Client: A tryptophan on a loop stands out at the site I want to bind, on a DinB-like domain-containing protein from Propionibacteriales.

The target sequence: MQAAWAETVASTPPSLLDAHVEDEWSLVETLRHLVLATDAWLRGGVLGVEQPFHELGLIFTGAGEMGFDMSIFRTDTPGFEEVVAVRAERQAMVTELLATATPELLAEERRNPWGGDDWKPTVGDCVRVILEEEWAHLRYVRRDLALLGEKSVAGS

My starting minibinder, 87 residues long: RLDGRSMFLSSPITLDEARRVADLIQDELERLDPALDLKLVAIIGLPRDREPDSPYDYVARAVVRDADGRHSWRYGYVDGDDVEIER

Backbone model:
């Protein structure tokens, strides 16, 4: 997983870091979303941190209407390298959790990171969401970059 | 939370569209098994799905609670107003 992401990031030309295919997130926006997702499920869920979100996370449109404190998040366009640095910290935390988790830990209940008490994820549920987010968005980014490369060759 | 359901929006989707997708998934889950209670919807892959050639508008992951109080996950594949639920 991490090696595949590192390869994808390293192979992305700087001109494509903020490029979009239609209404999809760019590579940098995708990395910011993955920071938010890991903060929610790992820091908020697994670790129980009350305010888990880093300012560089990308929260979805309309989050303020759902009750999120939008003042947490930056309103500018953050630099690629600062986003990568924060993501690397989160990836290291996930890796450590996976290396040390036992079946007993994975079965422990945690709070719903999105608020409320009508569902309590297990640690395993939180990890599952994190990993599925990583795989889904890697696939989307690779598809989008291939399309952008294809258009560049065809159109230039 | 949206309309009393926990939601995790993993794409650049509007709230109105997210609500529509969640309602479609909830209706189909109730049709398949009225004992299932939808607890969370994670909408992934909008307007695209996991496969480049798929006809689906949205792919979602859902947490449901059964009559015994046990939680499990489902995948919802949405094409317009049509939905397919998989384990």
């Amino acid at each position: 997983m991490q090696a595949a992401w590192a390869e994808t990031v390293a192979s992305t030309p700087p001109s494509l870091l903020d490029a979009h295919v239609e209404d999809e997130w760019s590579l940098v926006e995708t990395l910011r979303h993955l920071v938010l997702a890991t903060d929610a499920w790992l820091r908020g869920g697994v670790l129980g941190v009350e305010q888990p979100f880093h300012e560089l996370g990308l929260i979805f449109t309309g989050a303020g209407e759902m009750g999120f404190d939008m003042s947490i998040f930056r309103t500018d366009t953050p630099g690629f390298e600062e986003v990568v640095a924060v993501r690397a910290e989160r990836q290291a935390m996930v890796t450590e959790l996976l290396a040390t988790a036992t079946p007993e830990l994975l079965a422990e209940e945690r709070r719903n990171p999105w608020g409320g008490d009508d569902w309590k994820p297990t640690v395993g549920d939180c990890v599952r969401v994190i990993l599925e987010e990583e795989w889904a968005h890697l696939r989307y980014v690779r598809r989008d970059l291939a399309l952008l490369g294809e258009k560049s060759v065809a159109g230039s | 939370r949206l309309d009393g359901r926990s939601m995790f929006l993993s794409s650049p989707i509007t709230l109105d569209e997210a609500r529509r997708v969640a309602d479609l998934i909830q209706d189909e889950l109730e049709r398949l098994d009225p004992a299932l209670d939808l607890k969370l919807v994670a909408i992934i892959g909008l307007p695209r799905d996991r496969e480049p050639d798929s006809p689906y508008d949205y792919v979602a992951r859902a947490v449901v609670r059964d009559a015994d109080g046990r939680h499990s996950w489902r995948y919802g594949y949405v094409d317009g107003d049509d939905v397919e639920i998989e384990r």

Consultant: That is the target's Trp119, beside a helical face bearing His33, Trp41, Glu133 and His137. Every structure and binding outcome here comes from computation rather than experiment. Each trial makes swaps in the binder and is compared with the working design, the best so far.

Client: My Ser11, in a loop, grazes the target's Trp25, and my Lys39, on the first strand, rests against its Trp119. What's the verdict on S11E/K39R?

Consultant: Unfavourable, with weaker predicted binding. The variant has no reliable placement on the target, and either swap could be responsible.

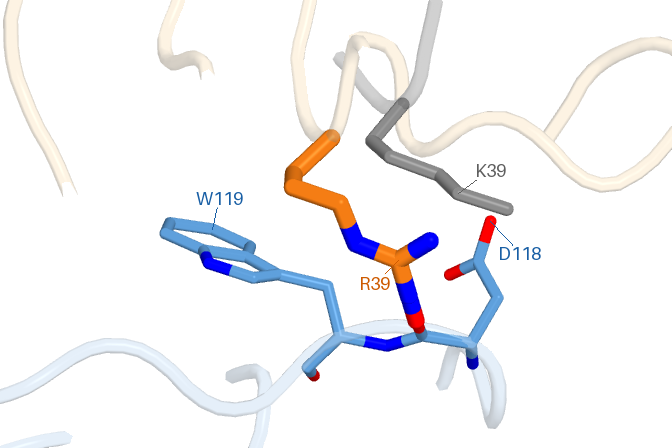
K39R near the target's Asp118 and Trp119, with the old side chain gray, the new one orange and target residues blue. Here and below, any dashes link polar atoms that lie close in one sampled model; the text follows the consensus of the predictions, so the two can differ.

Client: My loop residue Ile13 only brushes the target's Thr61. How does I13Y change affinity?

Consultant: The prediction lowers it and leaves the pose uncertain. So faint a contact doesn't explain the loss.

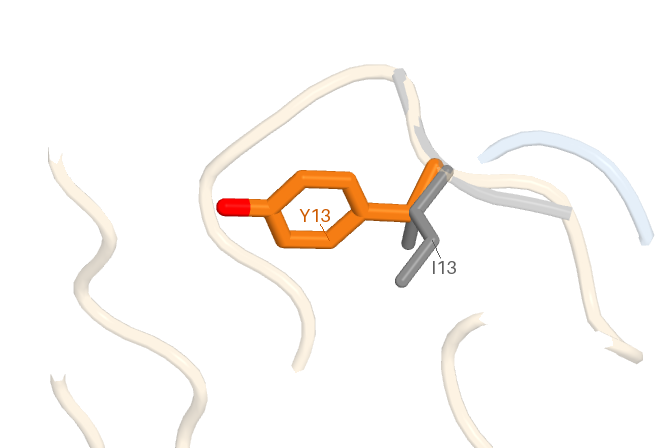
I13Y, with no target residue close enough to draw.

Client: My Ile44, on the first strand, lies against the target's Tyr140, and my loop residue Glu51 forms a salt bridge with its Arg139. Is I44K/E51Y predicted to strengthen or weaken binding?

Consultant: To weaken it, with no dependable pose. Putting a charge at a hydrophobic contact could hurt, as could removing the acid that pairs with Arg139.

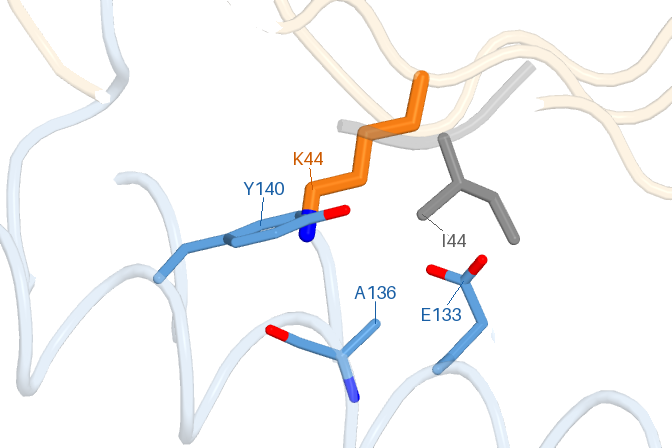
I44K overlaid on the earlier pose, with the target's Glu133, Ala136 and Tyr140.

Client: What's the verdict on S11G, at my serine that skims the target's Trp25?

Consultant: Unfavourable: modelled binding weakens and the placement becomes unclear. Glycine may loosen the loop, though the contacts offer no explanation.

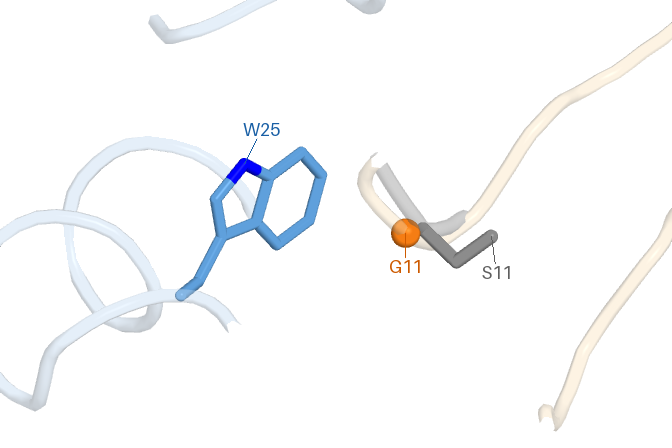
S11G beside the target's Trp25.

Client: My loop residue Phe8 nestles among the target's His33, Ala37, Trp41, Trp114, Val129 and Glu133, while my Asp49 has no steady partner. How does F8M/D49L change affinity?

Consultant: It is predicted to fall sharply, and no convincing pose emerges. Flexible methionine may fill that aromatic pocket less well than a flat ring, but D49L could contribute too.

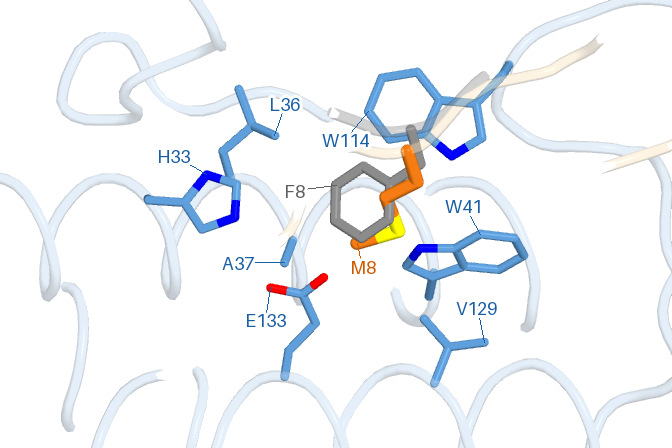
F8M among the target's His33, Leu36, Ala37, Trp41, Trp114, Val129 and Glu133.

Client: My N-terminal Arg1 lightly touches the target's Met66, Trp114 and Gly115. Is R1Q predicted to strengthen or weaken binding?

Consultant: To strengthen it, so R1Q enters the working design. Gln1 keeps those light contacts and also brushes the target's Gly116. Your Ser6 gains a hydrogen bond to the target's Gly115 backbone, and your Arg50 settles against its Tyr140. A smaller, neutral residue may let the neighbouring loop seat better.

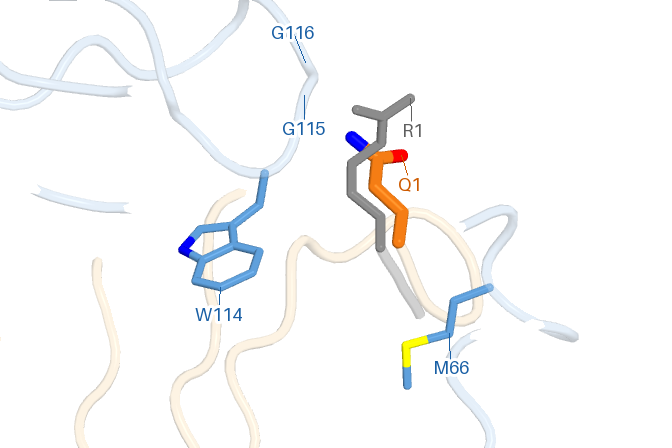
R1Q near the target's Met66, Trp114, Gly115 and Gly116.

Client: My Leu15, on the first helix, sits against the target's Gly62, Glu65 and Met66. What's the verdict on L15V?

Consultant: Unfavourable, with weaker computed binding and an unresolved pose. Valine is shorter, but with no trustworthy contacts I can't say whether reach is the issue.

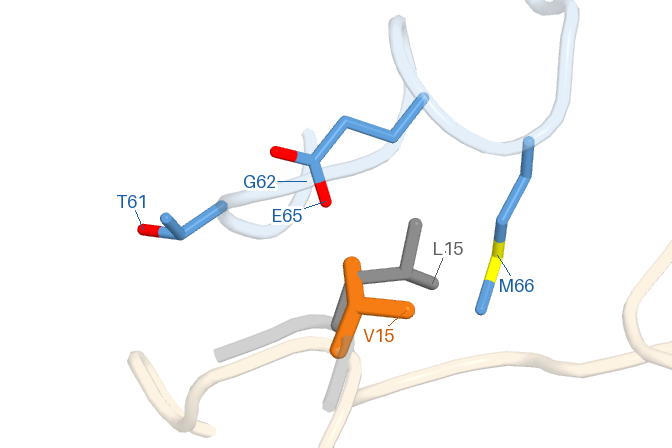
L15V near the target's Thr61, Gly62, Glu65 and Met66.

Client: How does E51D change affinity, given my Glu51's salt bridge with the target's Arg139?

Consultant: The prediction leaves it about unchanged, and the working design keeps Glu51. Asp51 pairs with the target's Arg143 instead, and your Ser10 gains a backbone hydrogen bond to its His137. With neighbouring arginines available, either acid can apparently find a partner.

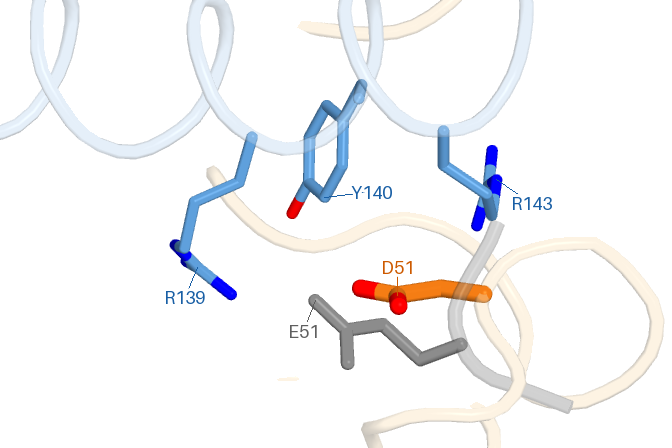
E51D near the target's Arg139, Tyr140 and Arg143.

Client: My loop residue Arg50 forms a salt bridge with the target's Glu24, leans on its Tyr140 and makes a backbone hydrogen bond with its Arg143. My Val63, on the second strand, touches its Trp119. Is R50Y/V63D predicted to strengthen or weaken binding?

Consultant: To weaken it greatly, without a credible pose. One swap removes a charge pairing and the other puts an acid against an aromatic ring; either could be costly.

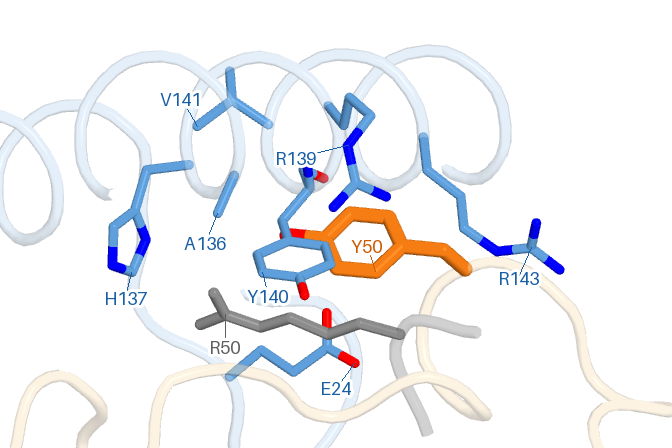
R50Y overlaid on the earlier pose, with target residues including Glu24, Tyr140 and Arg143.

Client: My Gln1 brushes the target's Met66 and Trp114 to Gly116, and my loop residue Pro12 rests on its Trp25. What's the verdict on Q1N/P12L?

Consultant: Strongly unfavourable in the prediction, with no settled placement. Proline stiffens a loop and stacks well on tryptophan, so its loss is a plausible cause, though Q1N can't be excluded.

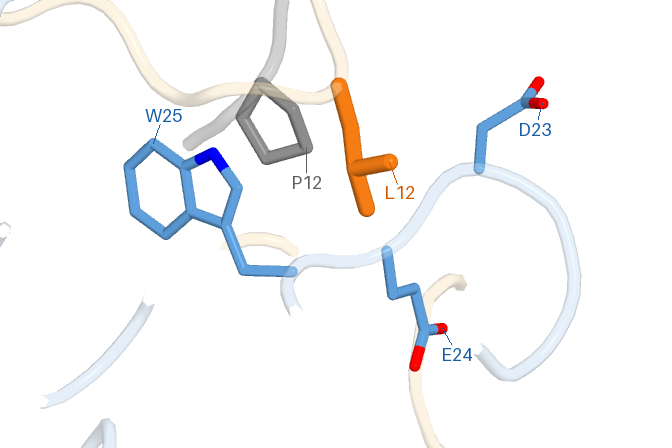
P12L overlaid on the earlier pose, with the target's Asp23, Glu24 and Trp25.

Client: My Arg50 pairs with the target's Glu24. My Trp73, on the third strand, lies against its Trp119, Asp125 and Val129, hydrogen-bonding to Asp125. How does R50E/W73Y change affinity?

Consultant: Expected affinity drops steeply, and the pose is unreliable. Glu50 would face a like charge and tyrosine would cover less surface than tryptophan, but this trial can't separate those effects.

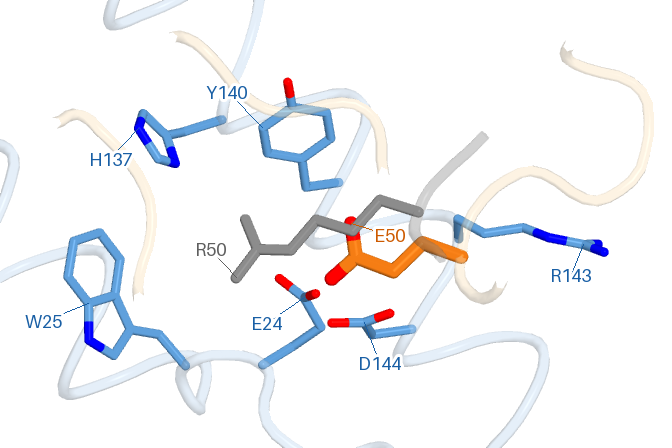
R50E near target residues including Glu24, Tyr140, Arg143 and Asp144.

Client: My loop residue Met7 rests against the target's Met66, which my Gln1 grazes along with Trp114 to Gly116. Is Q1E/M7A predicted to strengthen or weaken binding?

Consultant: To weaken it. Glu1 only skims the target's Met66, and Ala7 makes faint contact with its Phe60, Met66 and Trp114. Your Ser10 gains the backbone bond to His137, but your Ser6 and Arg50 lose Gly115 and Tyr140, respectively. Reduced hydrophobic contact may matter, as may the new charge.

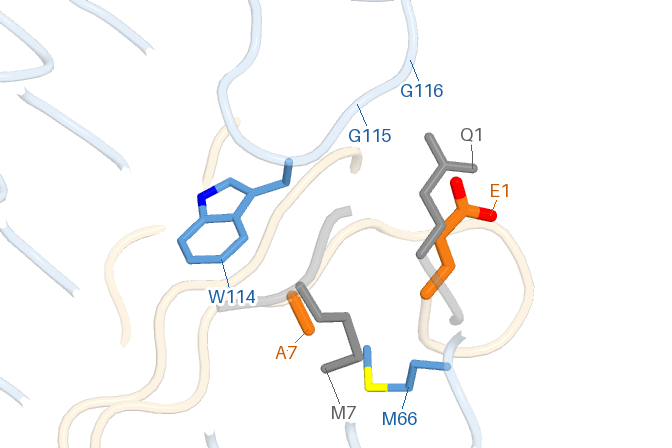
Q1E/M7A near the target's Met66, Trp114, Gly115 and Gly116.

Client: My Leu15 meets the target's Gly62, Glu65 and Met66, while my Pro47, on the first strand, has no steady target contact. What's the verdict on L15V/P47A?

Consultant: Strongly favourable: predicted binding improves greatly, and both swaps join R1Q in the working design. Val15 keeps the target's Gly62 and Glu65, while Ala47 still has no steady partner. Your Gln1 gains a backbone-to-backbone hydrogen bond with the target's Met66, your Ser10 a backbone bond to its His137, and your Val41 a contact with its Asp118. Your Ser6, Phe8 and Leu46 lose Gly115, Val129 and Tyr140, respectively.

Since L15V alone fares worse, P47A makes the difference, at least alongside valine. Removing proline may free the strand and let the interface resettle.

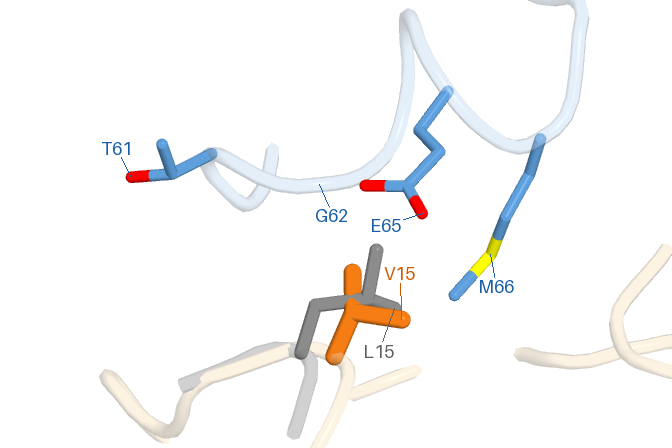
L15V beside the target's Thr61, Gly62, Glu65 and Met66.

Client: My Arg48, on the first strand, now forms salt bridges with the target's Asp23 and Glu24. My Arg61, on the second, bridges to its Glu132 and Glu133 and touches its Val129. How does R48N/R61K change affinity?

Consultant: The model lowers it substantially, and the pose shifts. Asn48 merely grazes the target's Glu24 and Tyr140, and Lys61 keeps only the Glu132 bridge. Your Ser10 loses its bond to His33, and your Glu51 no longer nestles against Arg139 and Tyr140. Arginine's broad charged tip probably spans neighbouring acids better than either replacement.

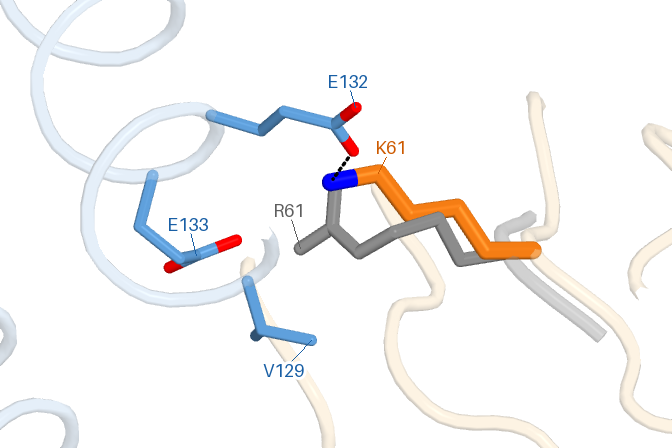
R61K near the target's Val129, Glu132 and Glu133.

Client: Is R48Q, at my arginine pairing with the target's Asp23 and Glu24, predicted to strengthen or weaken binding?

Consultant: To weaken it. Gln48 only brushes those acids and the target's Tyr140. Your Pro12 loses contact with Glu24, your Arg65 loses its bridge to Asp118, and your His71 bonds to that residue's backbone instead. This lone swap suggests the acidic loop favours a positive partner.

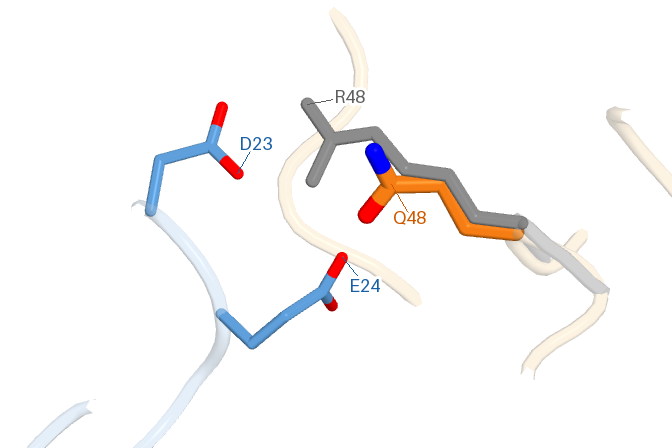
R48Q near the target's Asp23 and Glu24.

Client: My loop residue Leu9 lies against the target's Phe60, and my Val41, on the first strand, against its Asp118. What's the verdict on L9I/V41I?

Consultant: Neutral. Predicted binding is about the same, so the working design stands. Both isoleucines keep those partners, as might be expected of such similar side chains. Your Phe8 and Val15 gain hydrophobic contacts, perhaps offsetting hydrogen bonds lost by your Gln1 and His71.

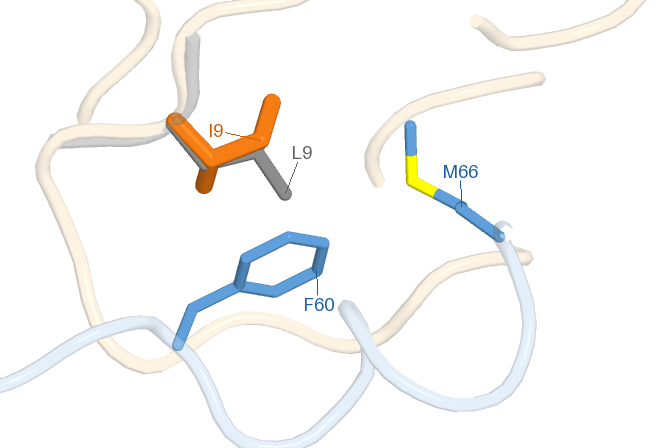
L9I near the target's Phe60 and Met66.

Client: My Leu9 touches the target's Phe60, and my Ser11 skims its Glu24 and Trp25. How does L9F/S11Y change affinity?

Consultant: Computed affinity falls a long way. Phe9 meets the target's Phe60 and Met66, while Tyr11 hydrogen-bonds to its Glu24 and lies against its Tyr140. Between them, however, your Ser10 loses hydrogen bonds to the target's His33 and His137, and your Gln1 loses its backbone bond too. The bulky rings may pull the serine out of place, outweighing the added contacts.

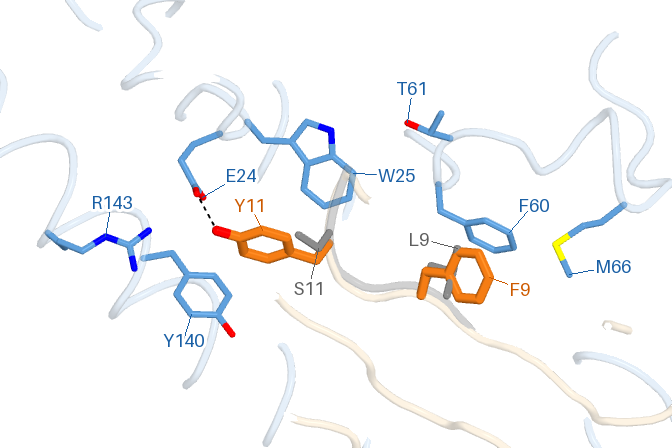
L9F/S11Y near target residues including Glu24, Phe60, Met66 and Tyr140.

Client: My Arg50 now bridges to the target's Glu24 and Asp144 and leans on its Tyr140. It also makes a backbone hydrogen bond with the target's Arg143, a nearby like charge. Is R50E predicted to strengthen or weaken binding?

Consultant: To weaken it greatly, leaving no trustworthy pose. Charge reversal suffices here, probably because repulsion from those acids outweighs any attraction to Arg143.

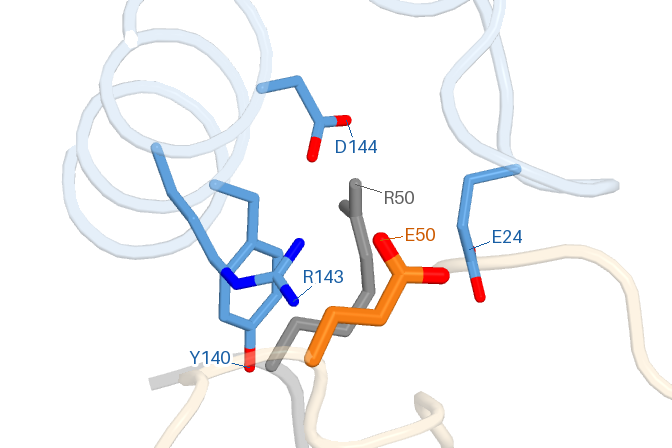
R50E overlaid on the earlier pose, with the target's Glu24, Tyr140, Arg143 and Asp144.

Client: Which design comes out best overall?

Consultant: The one carrying R1Q/L15V/P47A, with a confidently modelled interface and far better predicted binding than the start.

Its sequence: QLDGRSMFLSSPITVDEARRVADLIQDELERLDPALDLKLVAIIGLARDREPDSPYDYVARAVVRDADGRHSWRYGYVDGDDVEIER

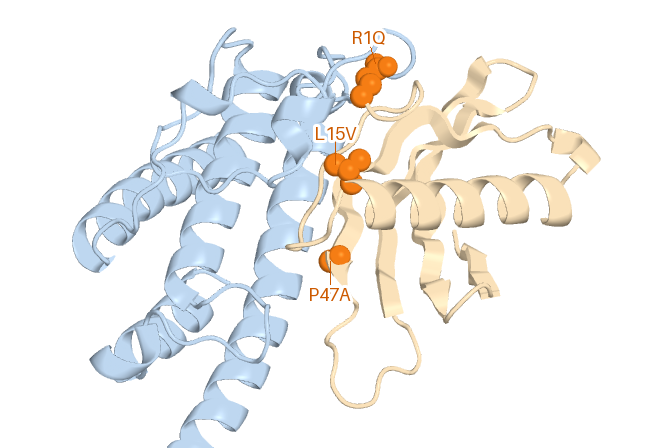
The final complex, with the target pale blue, the binder pale orange and side chains that differ from the start as orange spheres.

Client: What does this target want from a binder?

Consultant: The predictions favour a loop that sets an aromatic ring, your Phe8, in the pocket by the target's Trp41 and Trp114, and a small hydroxyl, your Ser10, among its His33, Glu133 and His137. Around them, your Met7 and Leu9 cover the target's Met66 and Phe60, and your Pro12 meets its Trp25. On the sheet, your Ile44, Val63 and Trp73 supply hydrophobic surface around the target's Trp119 and Val129. These preferences rest on modelled contacts and paired swaps.

The evidence is more direct for positive charge at binder positions 48 and 50, facing the target's Asp23, Glu24 and Asp144, and for glutamine over arginine at position 1. Arginine at 61 appears to suit the target's Glu132 and Glu133, either acid serves at 51, and valine at 15 is favoured only together with alanine at 47. The predictions argue against neutralising or reversing the charges facing those acids, putting glycine at 11 or tyrosine at 13, and flanking your Ser10 with bulky rings.